The target was the ribosomal processing cysteine protease Prp from Clostridiaceae.

Target sequence: MVNVEFVKKSGNFVSARLKGHAESTNQEFDMVCSAVSVISQTILIGMLEVLKVNAEYTIDNGFLDFSIERLSDENIEECQVLIKTMLLGLKNLEISYGDYIKIGVKEVW

Starting minibinder sequence: DDDVDNYEFKFDFSFLRVKSTKENDEAALSAFNTAISILKELYDEAVAEGASKKRLRDIRKTIKLFTKVAELLIELINAQ

Computed backbone of the complex, before any changes:
Amino acid sequence: MVNVEFVKKSGNFVSARLKGHAESTNQEFDMVCSAVSVISQTILIGMLEVLKVNAEYTIDNGFLDFSIERLSDENIEECQVLIKTMLLGLKNLEISYGDYIKIGVKEVW
Amino acid sequence: DDDVDNYEFKFDFSFLRVKSTKENDEAALSAFNTAISILKELYDEAVAEGASKKRLRDIRKTIKLFTKVAELLIELINAQ
Repeated sequence: MVNVEFVKKSGNFVSARLKGHAESTNQEFDMVCSAVSVISQTILIGMLEVLKVNAEYTIDNGFLDFSIERLSDENIEECQVLIKTMLLGLKNLEISYGDYIKIGVKEVW
Repeated sequence: DDDVDNYEFKFDFSFLRVKSTKENDEAALSAFNTAISILKELYDEAVAEGASKKRLRDIRKTIKLFTKVAELLIELINAQ
């Protein structure tokens, strides 16, 4: 199971955390993990290289997170389309593969 | 301006322990095509709502980024 948690603060997405990894015996799960991997890395590239927003991030075996929570309000606003697109793309994946991916949105104040 | 066109995409498939196979890359491409469709609808809605030039630019840049990734995925699929 891939677990994805998005965090909203005051109506803005400010971070996401992804955890999980493929199993060699389950091709549908491998396919889900591949889609998640490409999508999440694309969002990170979009923030860092296209928008030039210096998001904090960690990528490790079976784990990716990023945060823009400590950046300016302008930087946070610039990233909202990217982060919302990530959420919506993964939610559409969850519709078809709900046994392999779970997506949550947590609000903090 | 040309940041997306100049960026050399390098994905680390190993961070979730997956391999670049035809089946895996096709799944990713399908997810990207869905995301691009959603972005195009968001762009049309933003235009209809009179969104700022900055918001429209941000949406267009995101579409361009996802389209370039979709093109890379197609190349990877065809190489298999």

Every structure and every effect on binding described here was predicted by computation, and none was measured.

The first mutant of the binder carried serine in place of Asp3 and tryptophan in place of Val18, both loop positions. Asp3 had grazed the target's Glu49, Val50 and Lys52, while Val18 had rested against its Asp30, Cys33 and Ser34. The pair ranked worse than the starting design, which remained the parent. No reliable binding pose emerged. Tryptophan may have been too bulky, but its effect could not be separated from the serine's.

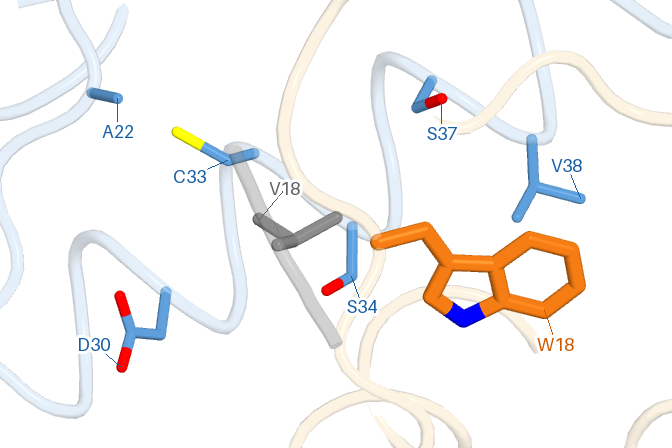
Tryptophan (orange) in place of Val18 (gray), with target residues including Asp30, Cys33 and Ser34 in blue. These views use one predicted model apiece and draw its polar contacts as dashes; the discussion ignores those that don't recur across predictions.

Asparagine was then put in place of Asp25, a residue of the binder's first helix that only brushed the target's Ser34. The replacement was predicted to be harmless but no improvement, and was not kept. Asparagine brushed the same serine, and although binder Val18 lost contact with target Asp30, the charge at position 25 seemed to matter little.

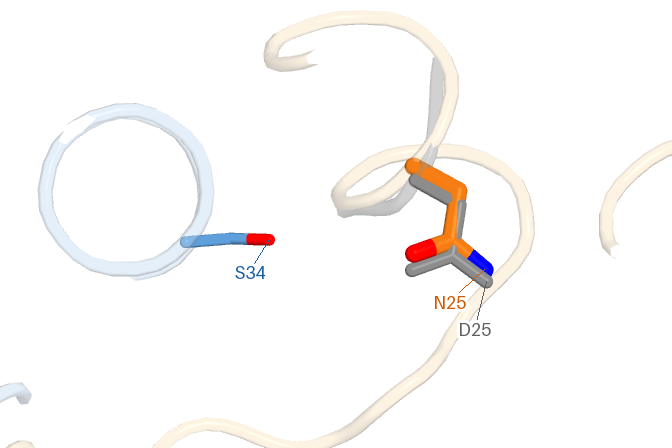
Asparagine in place of Asp25, beside the target's Ser34.

The neighboring Asn24 lay against the target's Ser34 and formed a backbone hydrogen bond with it. With phenylalanine in its place, the mutant was predicted to bind far worse. It could not be placed with confidence, suggesting that an aromatic ring suited this polar contact poorly.

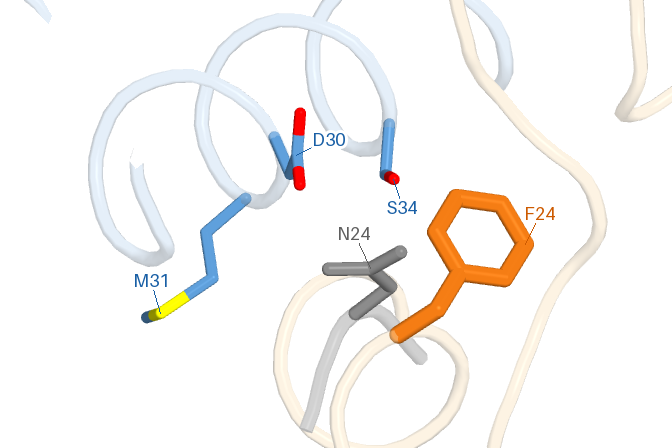
Phenylalanine in place of Asn24, with the target's Asp30, Met31 and Ser34.

Next came threonine in place of Arg17, a loop residue that had leaned on the target's His21 and hydrogen-bonded to its Asn61. This mutant ranked about level with the parent, which was retained. Threonine bonded to the backbone of target Ala22, and binder Leu16 exchanged target Ser37 for Gly20. One polar contact apparently compensated for another.

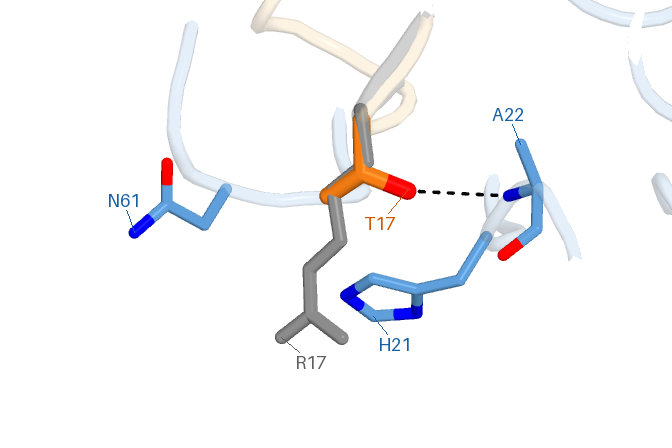
Threonine in place of Arg17, with the target's His21, Ala22 and Asn61.

Arginine was tried in place of Leu39, which packed against the target's Thr85 from the first helix. The replacement was computed to be strongly unfavorable and gave no dependable pose. A long, charged side chain was probably hard to accommodate where leucine had supplied nonpolar packing.

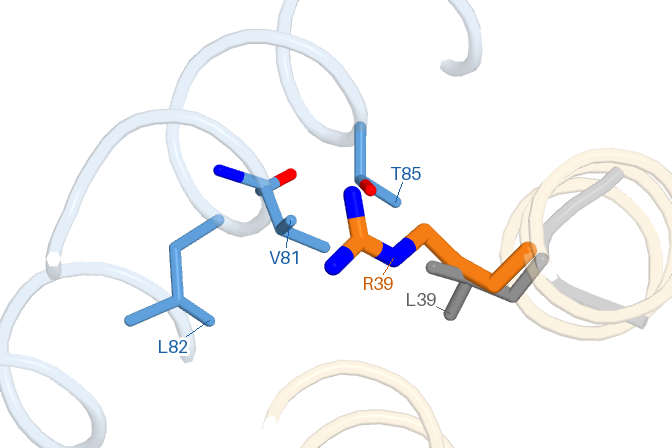
Arginine in place of Leu39, overlaid on the parent's pose near the target's Val81, Leu82 and Thr85.

Another mutant combined threonine in place of Leu16 with glutamate in place of Asn24, the partner of target Ser34. From the loop, Leu16 had touched the target's Cys33, Val36, Ser37 and Gly62 and bonded backbone to backbone with its Ala22. The mutant scored far below the parent, and its placement was uncertain. Reduced hydrophobic packing or a new negative charge near target Asp30 could each have contributed.

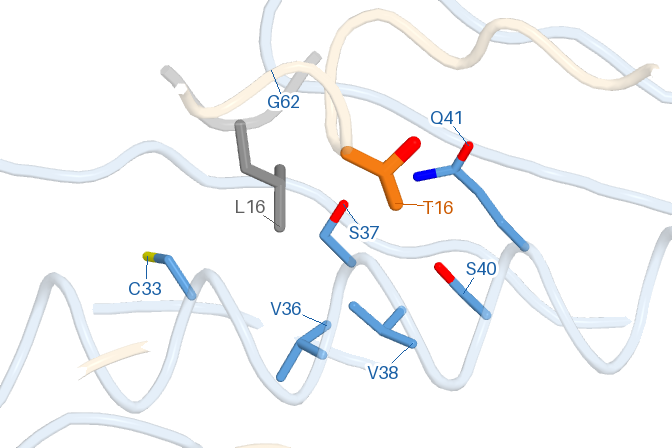
Threonine in place of Leu16, overlaid on the parent's pose near the target's Cys33, Val36, Ser37 and Gly62.

In the first helix, Ala28 sat against the target's Ala35 and Val38. Leucine in its place was predicted to be very harmful. No convincing complex formed, perhaps because the branched side chain crowded the target helix in this binding arrangement.

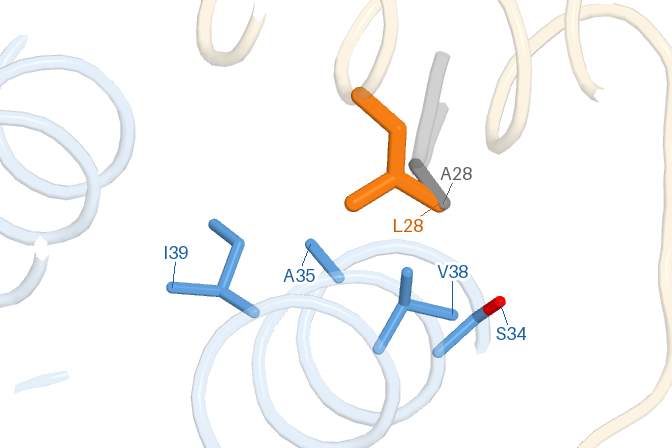
Leucine in place of Ala28, with the target's Ser34, Ala35, Val38 and Ile39.

Lysine in place of Asn24 again altered the residue bonded to the target's Ser34. The mutant ranked far worse and had no well-defined pose. Like phenylalanine and glutamate, lysine is longer than asparagine, so the site seemed to prefer a compact, neutral polar group.

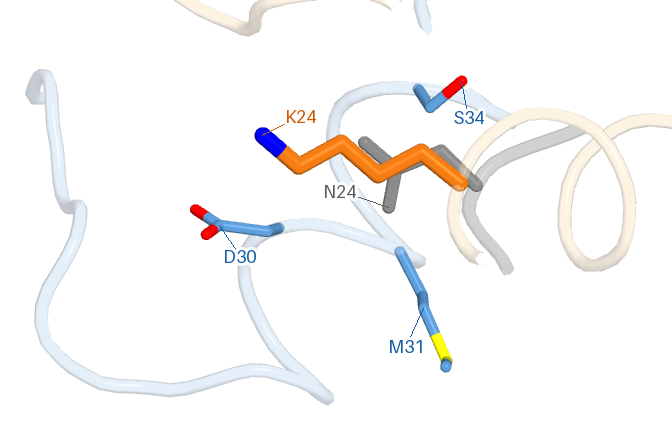
Lysine in place of Asn24, with the target's Asp30, Met31 and Ser34.

Threonine in place of Phe11 was paired with lysine in place of Ala28. The loop phenylalanine had covered the target's Val38 and Gln41, and the alanine had met its Ala35 and Val38. This mutant was predicted to bind far better and became the parent.

The binder shifted on the target. Thr11 now lay against target Ile45 and hydrogen-bonded to Glu49 through both backbone and side chain, while Lys28 ran along target Ser34 and Val38. Binder Tyr7 traded its packing for a hydrogen bond to Glu49, Phe9 and the backbone of Lys10 also engaged that glutamate, and Val4 left target Val50. The loop's hydrogen bonds plausibly anchored the new pose, and flexible, unbranched lysine may have fitted where leucine had not. Neither replacement could be credited alone.

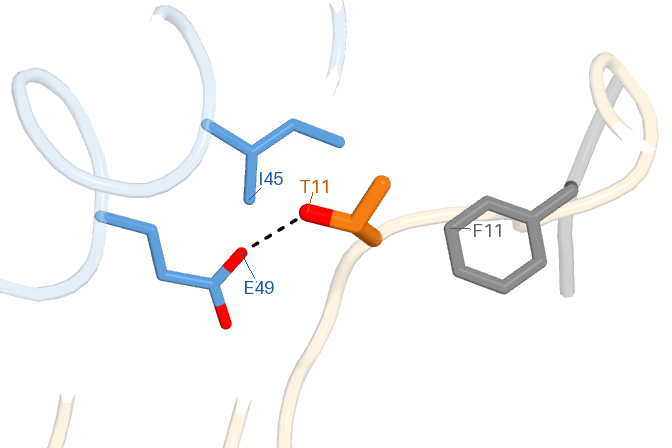
Threonine in place of Phe11, with the earlier binder overlaid on the new pose beside the target's Ile45 and Glu49.

In the new parent, Asn24 hydrogen-bonded to the target's Asp30 and touched its Met31 and Ser34. Phenylalanine in its place was computed to be highly unfavorable here too. The ring reached target Gln27, Asp30 and Met31 but could not supply the hydrogen bond. Binder Lys19 also lost a salt bridge to Asp30, and Thr11 and Thr34 lost hydrogen bonds to target Glu49 and Asn92, respectively. Aromatic packing apparently did not repay these polar losses.

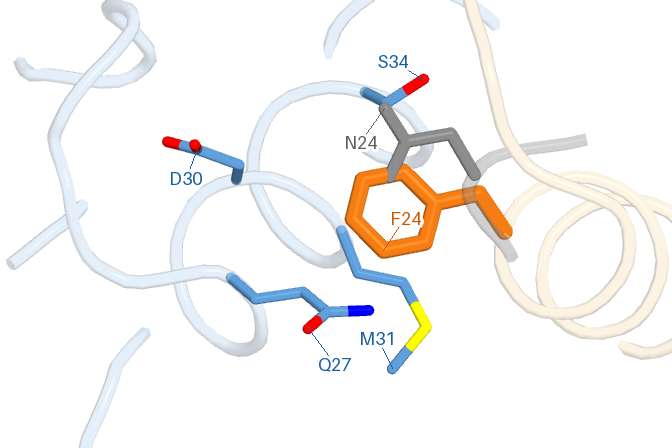
Phenylalanine in place of Asn24, with the target's Gln27, Asp30, Met31 and Ser34.

Arginine was introduced in place of both Lys10 and Lys61. Lys10 had bonded through its backbone to the target's Glu49, close to the like-charged Lys52, and Lys61 had touched target Val50 from the second helix. The mutant scored far below the parent. Arg61 kept that contact and added a hydrogen bond to the Val50 backbone, but Arg10 had no stable partner, and binder Tyr7, Phe9 and Thr11 all lost interactions with Glu49. The loosened loop was the likely cost, whichever replacement caused it.

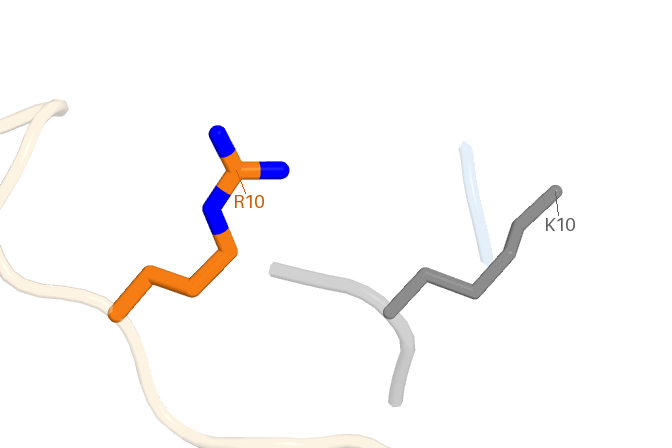
Arginine in place of Lys10, with the parent overlaid on the new pose and no target residue near enough to be drawn.

Valine in place of Phe15 came together with histidine in place of Leu42. Phe15, in the loop, had spanned the target's Val38, Gln41 and Ile45, and Leu42, in the first helix, had met its Val81. The combination was predicted to be very harmful. Val15 fell short of Ile45, whereas His42 still touched Val81. Binder Arg55 gained contacts with target Glu78 and Val81, but Ile59 left Val81 and Thr11 lost its bonds to Glu49. A smaller side chain at one site and a more polar one at the other may both have weakened hydrophobic packing.

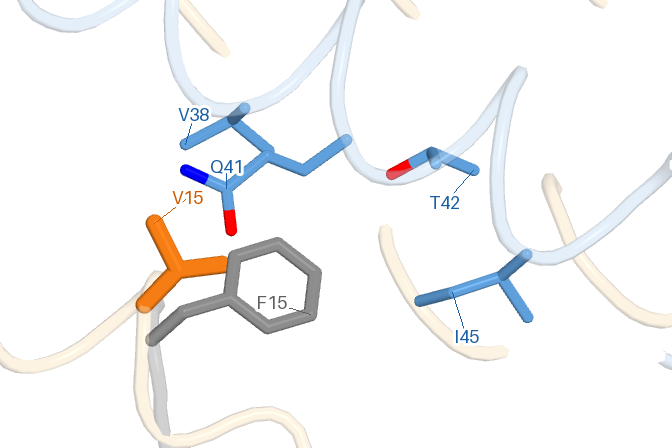
Valine in place of Phe15, with the target's Val38, Gln41, Thr42 and Ile45.

Leucine was then put in place of Lys61, which lay against the target's Val50. The mutant ranked better and became the parent. Leucine touched the same valine and no other contact changed, so the contacts alone did not explain the gain. A wholly nonpolar side chain was probably a better match for valine.

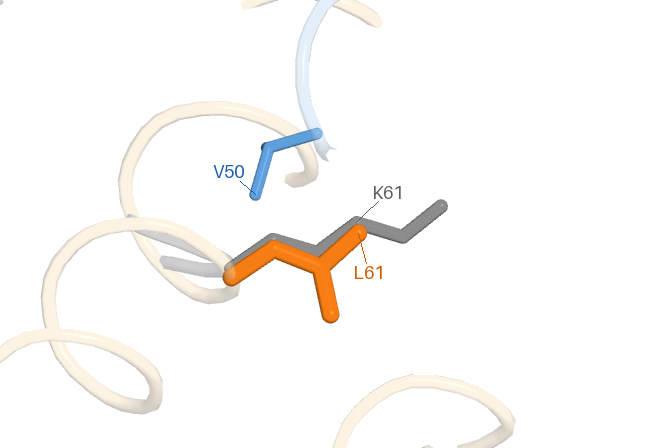
Leucine in place of Lys61, beside the target's Val50.

Asparagine in place of Leu39 revisited the contact with the target's Thr85. This mutant was predicted to bind worse. Asn39 only skimmed target Val81 and Thr85, and binder Thr34, Ile38 and Ile59 parted from target Asn92, Thr85 and Val81, respectively. New contacts from binder Lys28 and Phe66 apparently did not compensate. As with arginine, a polar group seemed a poor substitute for leucine here.

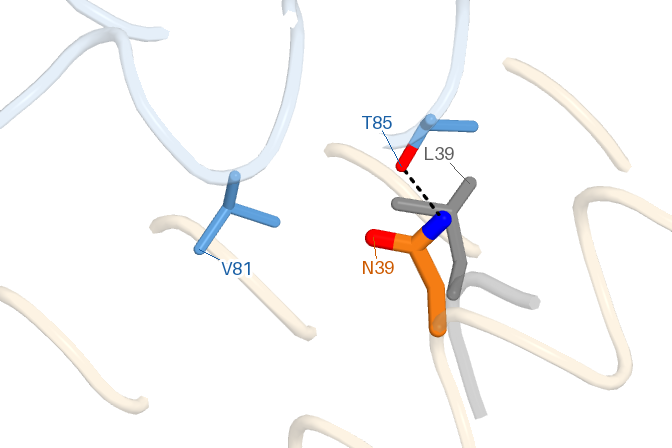
Asparagine in place of Leu39, with the target's Val81 and Thr85.

A further mutant had tryptophan in place of Phe15, which contacted the target's Val38, Gln41 and Ile45, and tyrosine in place of Ile59, which met its Val81 from the second helix. It ranked far worse. Both new rings kept those partners, but binder Ile38 and Leu42 lost their hold on target Thr85 and Val81, while Lys10, Lys28 and Phe66 gained contacts elsewhere. Added bulk at either position may have lifted the first helix.

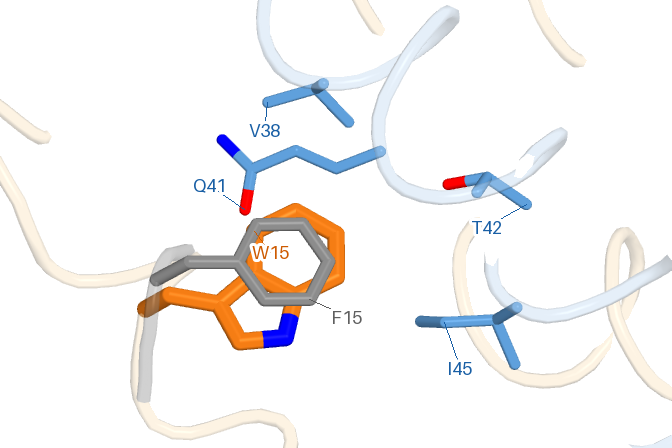
Tryptophan in place of Phe15, with the target's Val38, Gln41, Thr42 and Ile45.

Tryptophan was also tried in place of Ala31, which faced the target's Ile39 from the first helix. The replacement was computed to be strongly unfavorable. The indole kept Ile39, reached target Gly89 and hydrogen-bonded to its backbone, yet binder Glu23, Thr34 and Ile38 separated from target Met31, Asn92 and Thr85, respectively. The ring probably acted as a wedge, gaining local contact at the expense of packing along the helix.

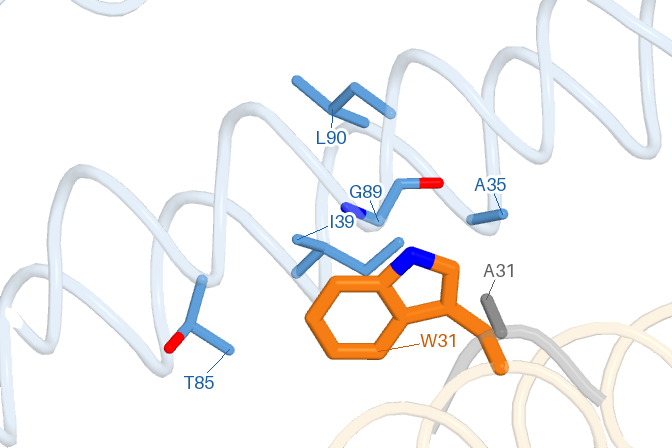
Tryptophan in place of Ala31, with target residues including Ile39, Thr85 and Gly89.

The best design overall carried threonine in place of Phe11, lysine in place of Ala28 and leucine in place of Lys61. It was predicted to bind far better than the start, with a confidently modelled interface.

Final minibinder sequence: DDDVDNYEFKTDFSFLRVKSTKENDEAKLSAFNTAISILKELYDEAVAEGASKKRLRDIRLTIKLFTKVAELLIELINAQ

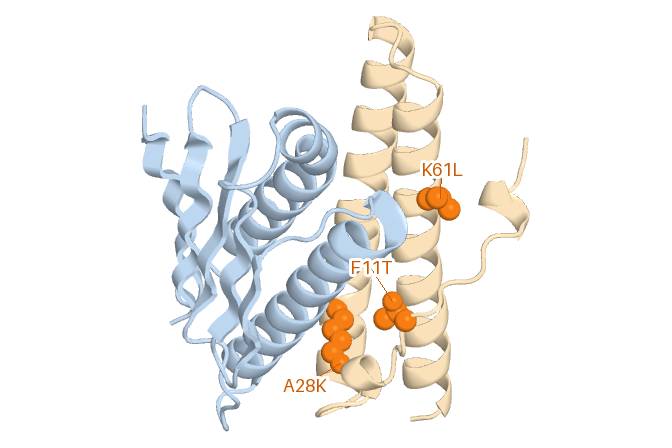
The final complex, with the target in pale blue, the binder in pale orange and the side chains that differ from the start as orange spheres.

The predictions favored a binder that joined polar anchors to a closely fitted nonpolar surface. Its loop residues Tyr7, Lys10 and Thr11 offered hydrogen bonds to the target's Glu49, and the compact Asn24 bonded to target Asp30. Binder Phe15, Phe32, Leu65 and Phe66 covered the target helix bearing Val38, Thr42 and Ile45, with Lys28 alongside. The aliphatic Ile38, Leu39, Leu42 and Ile59 met the target surface around Val81 and Thr85, and leucine was preferred to lysine at position 61, opposite target Val50.

The predictions argued against longer or charged residues at binder position 24, polar ones at 39, leucine at 28 in the original pose and a large ring at 31. Resizing Phe15 was also disfavored, although it was tested only alongside other replacements. In general, new contacts did not pay when they came with a looser grip on the target's Glu49 or poorer packing along the binder's first helix.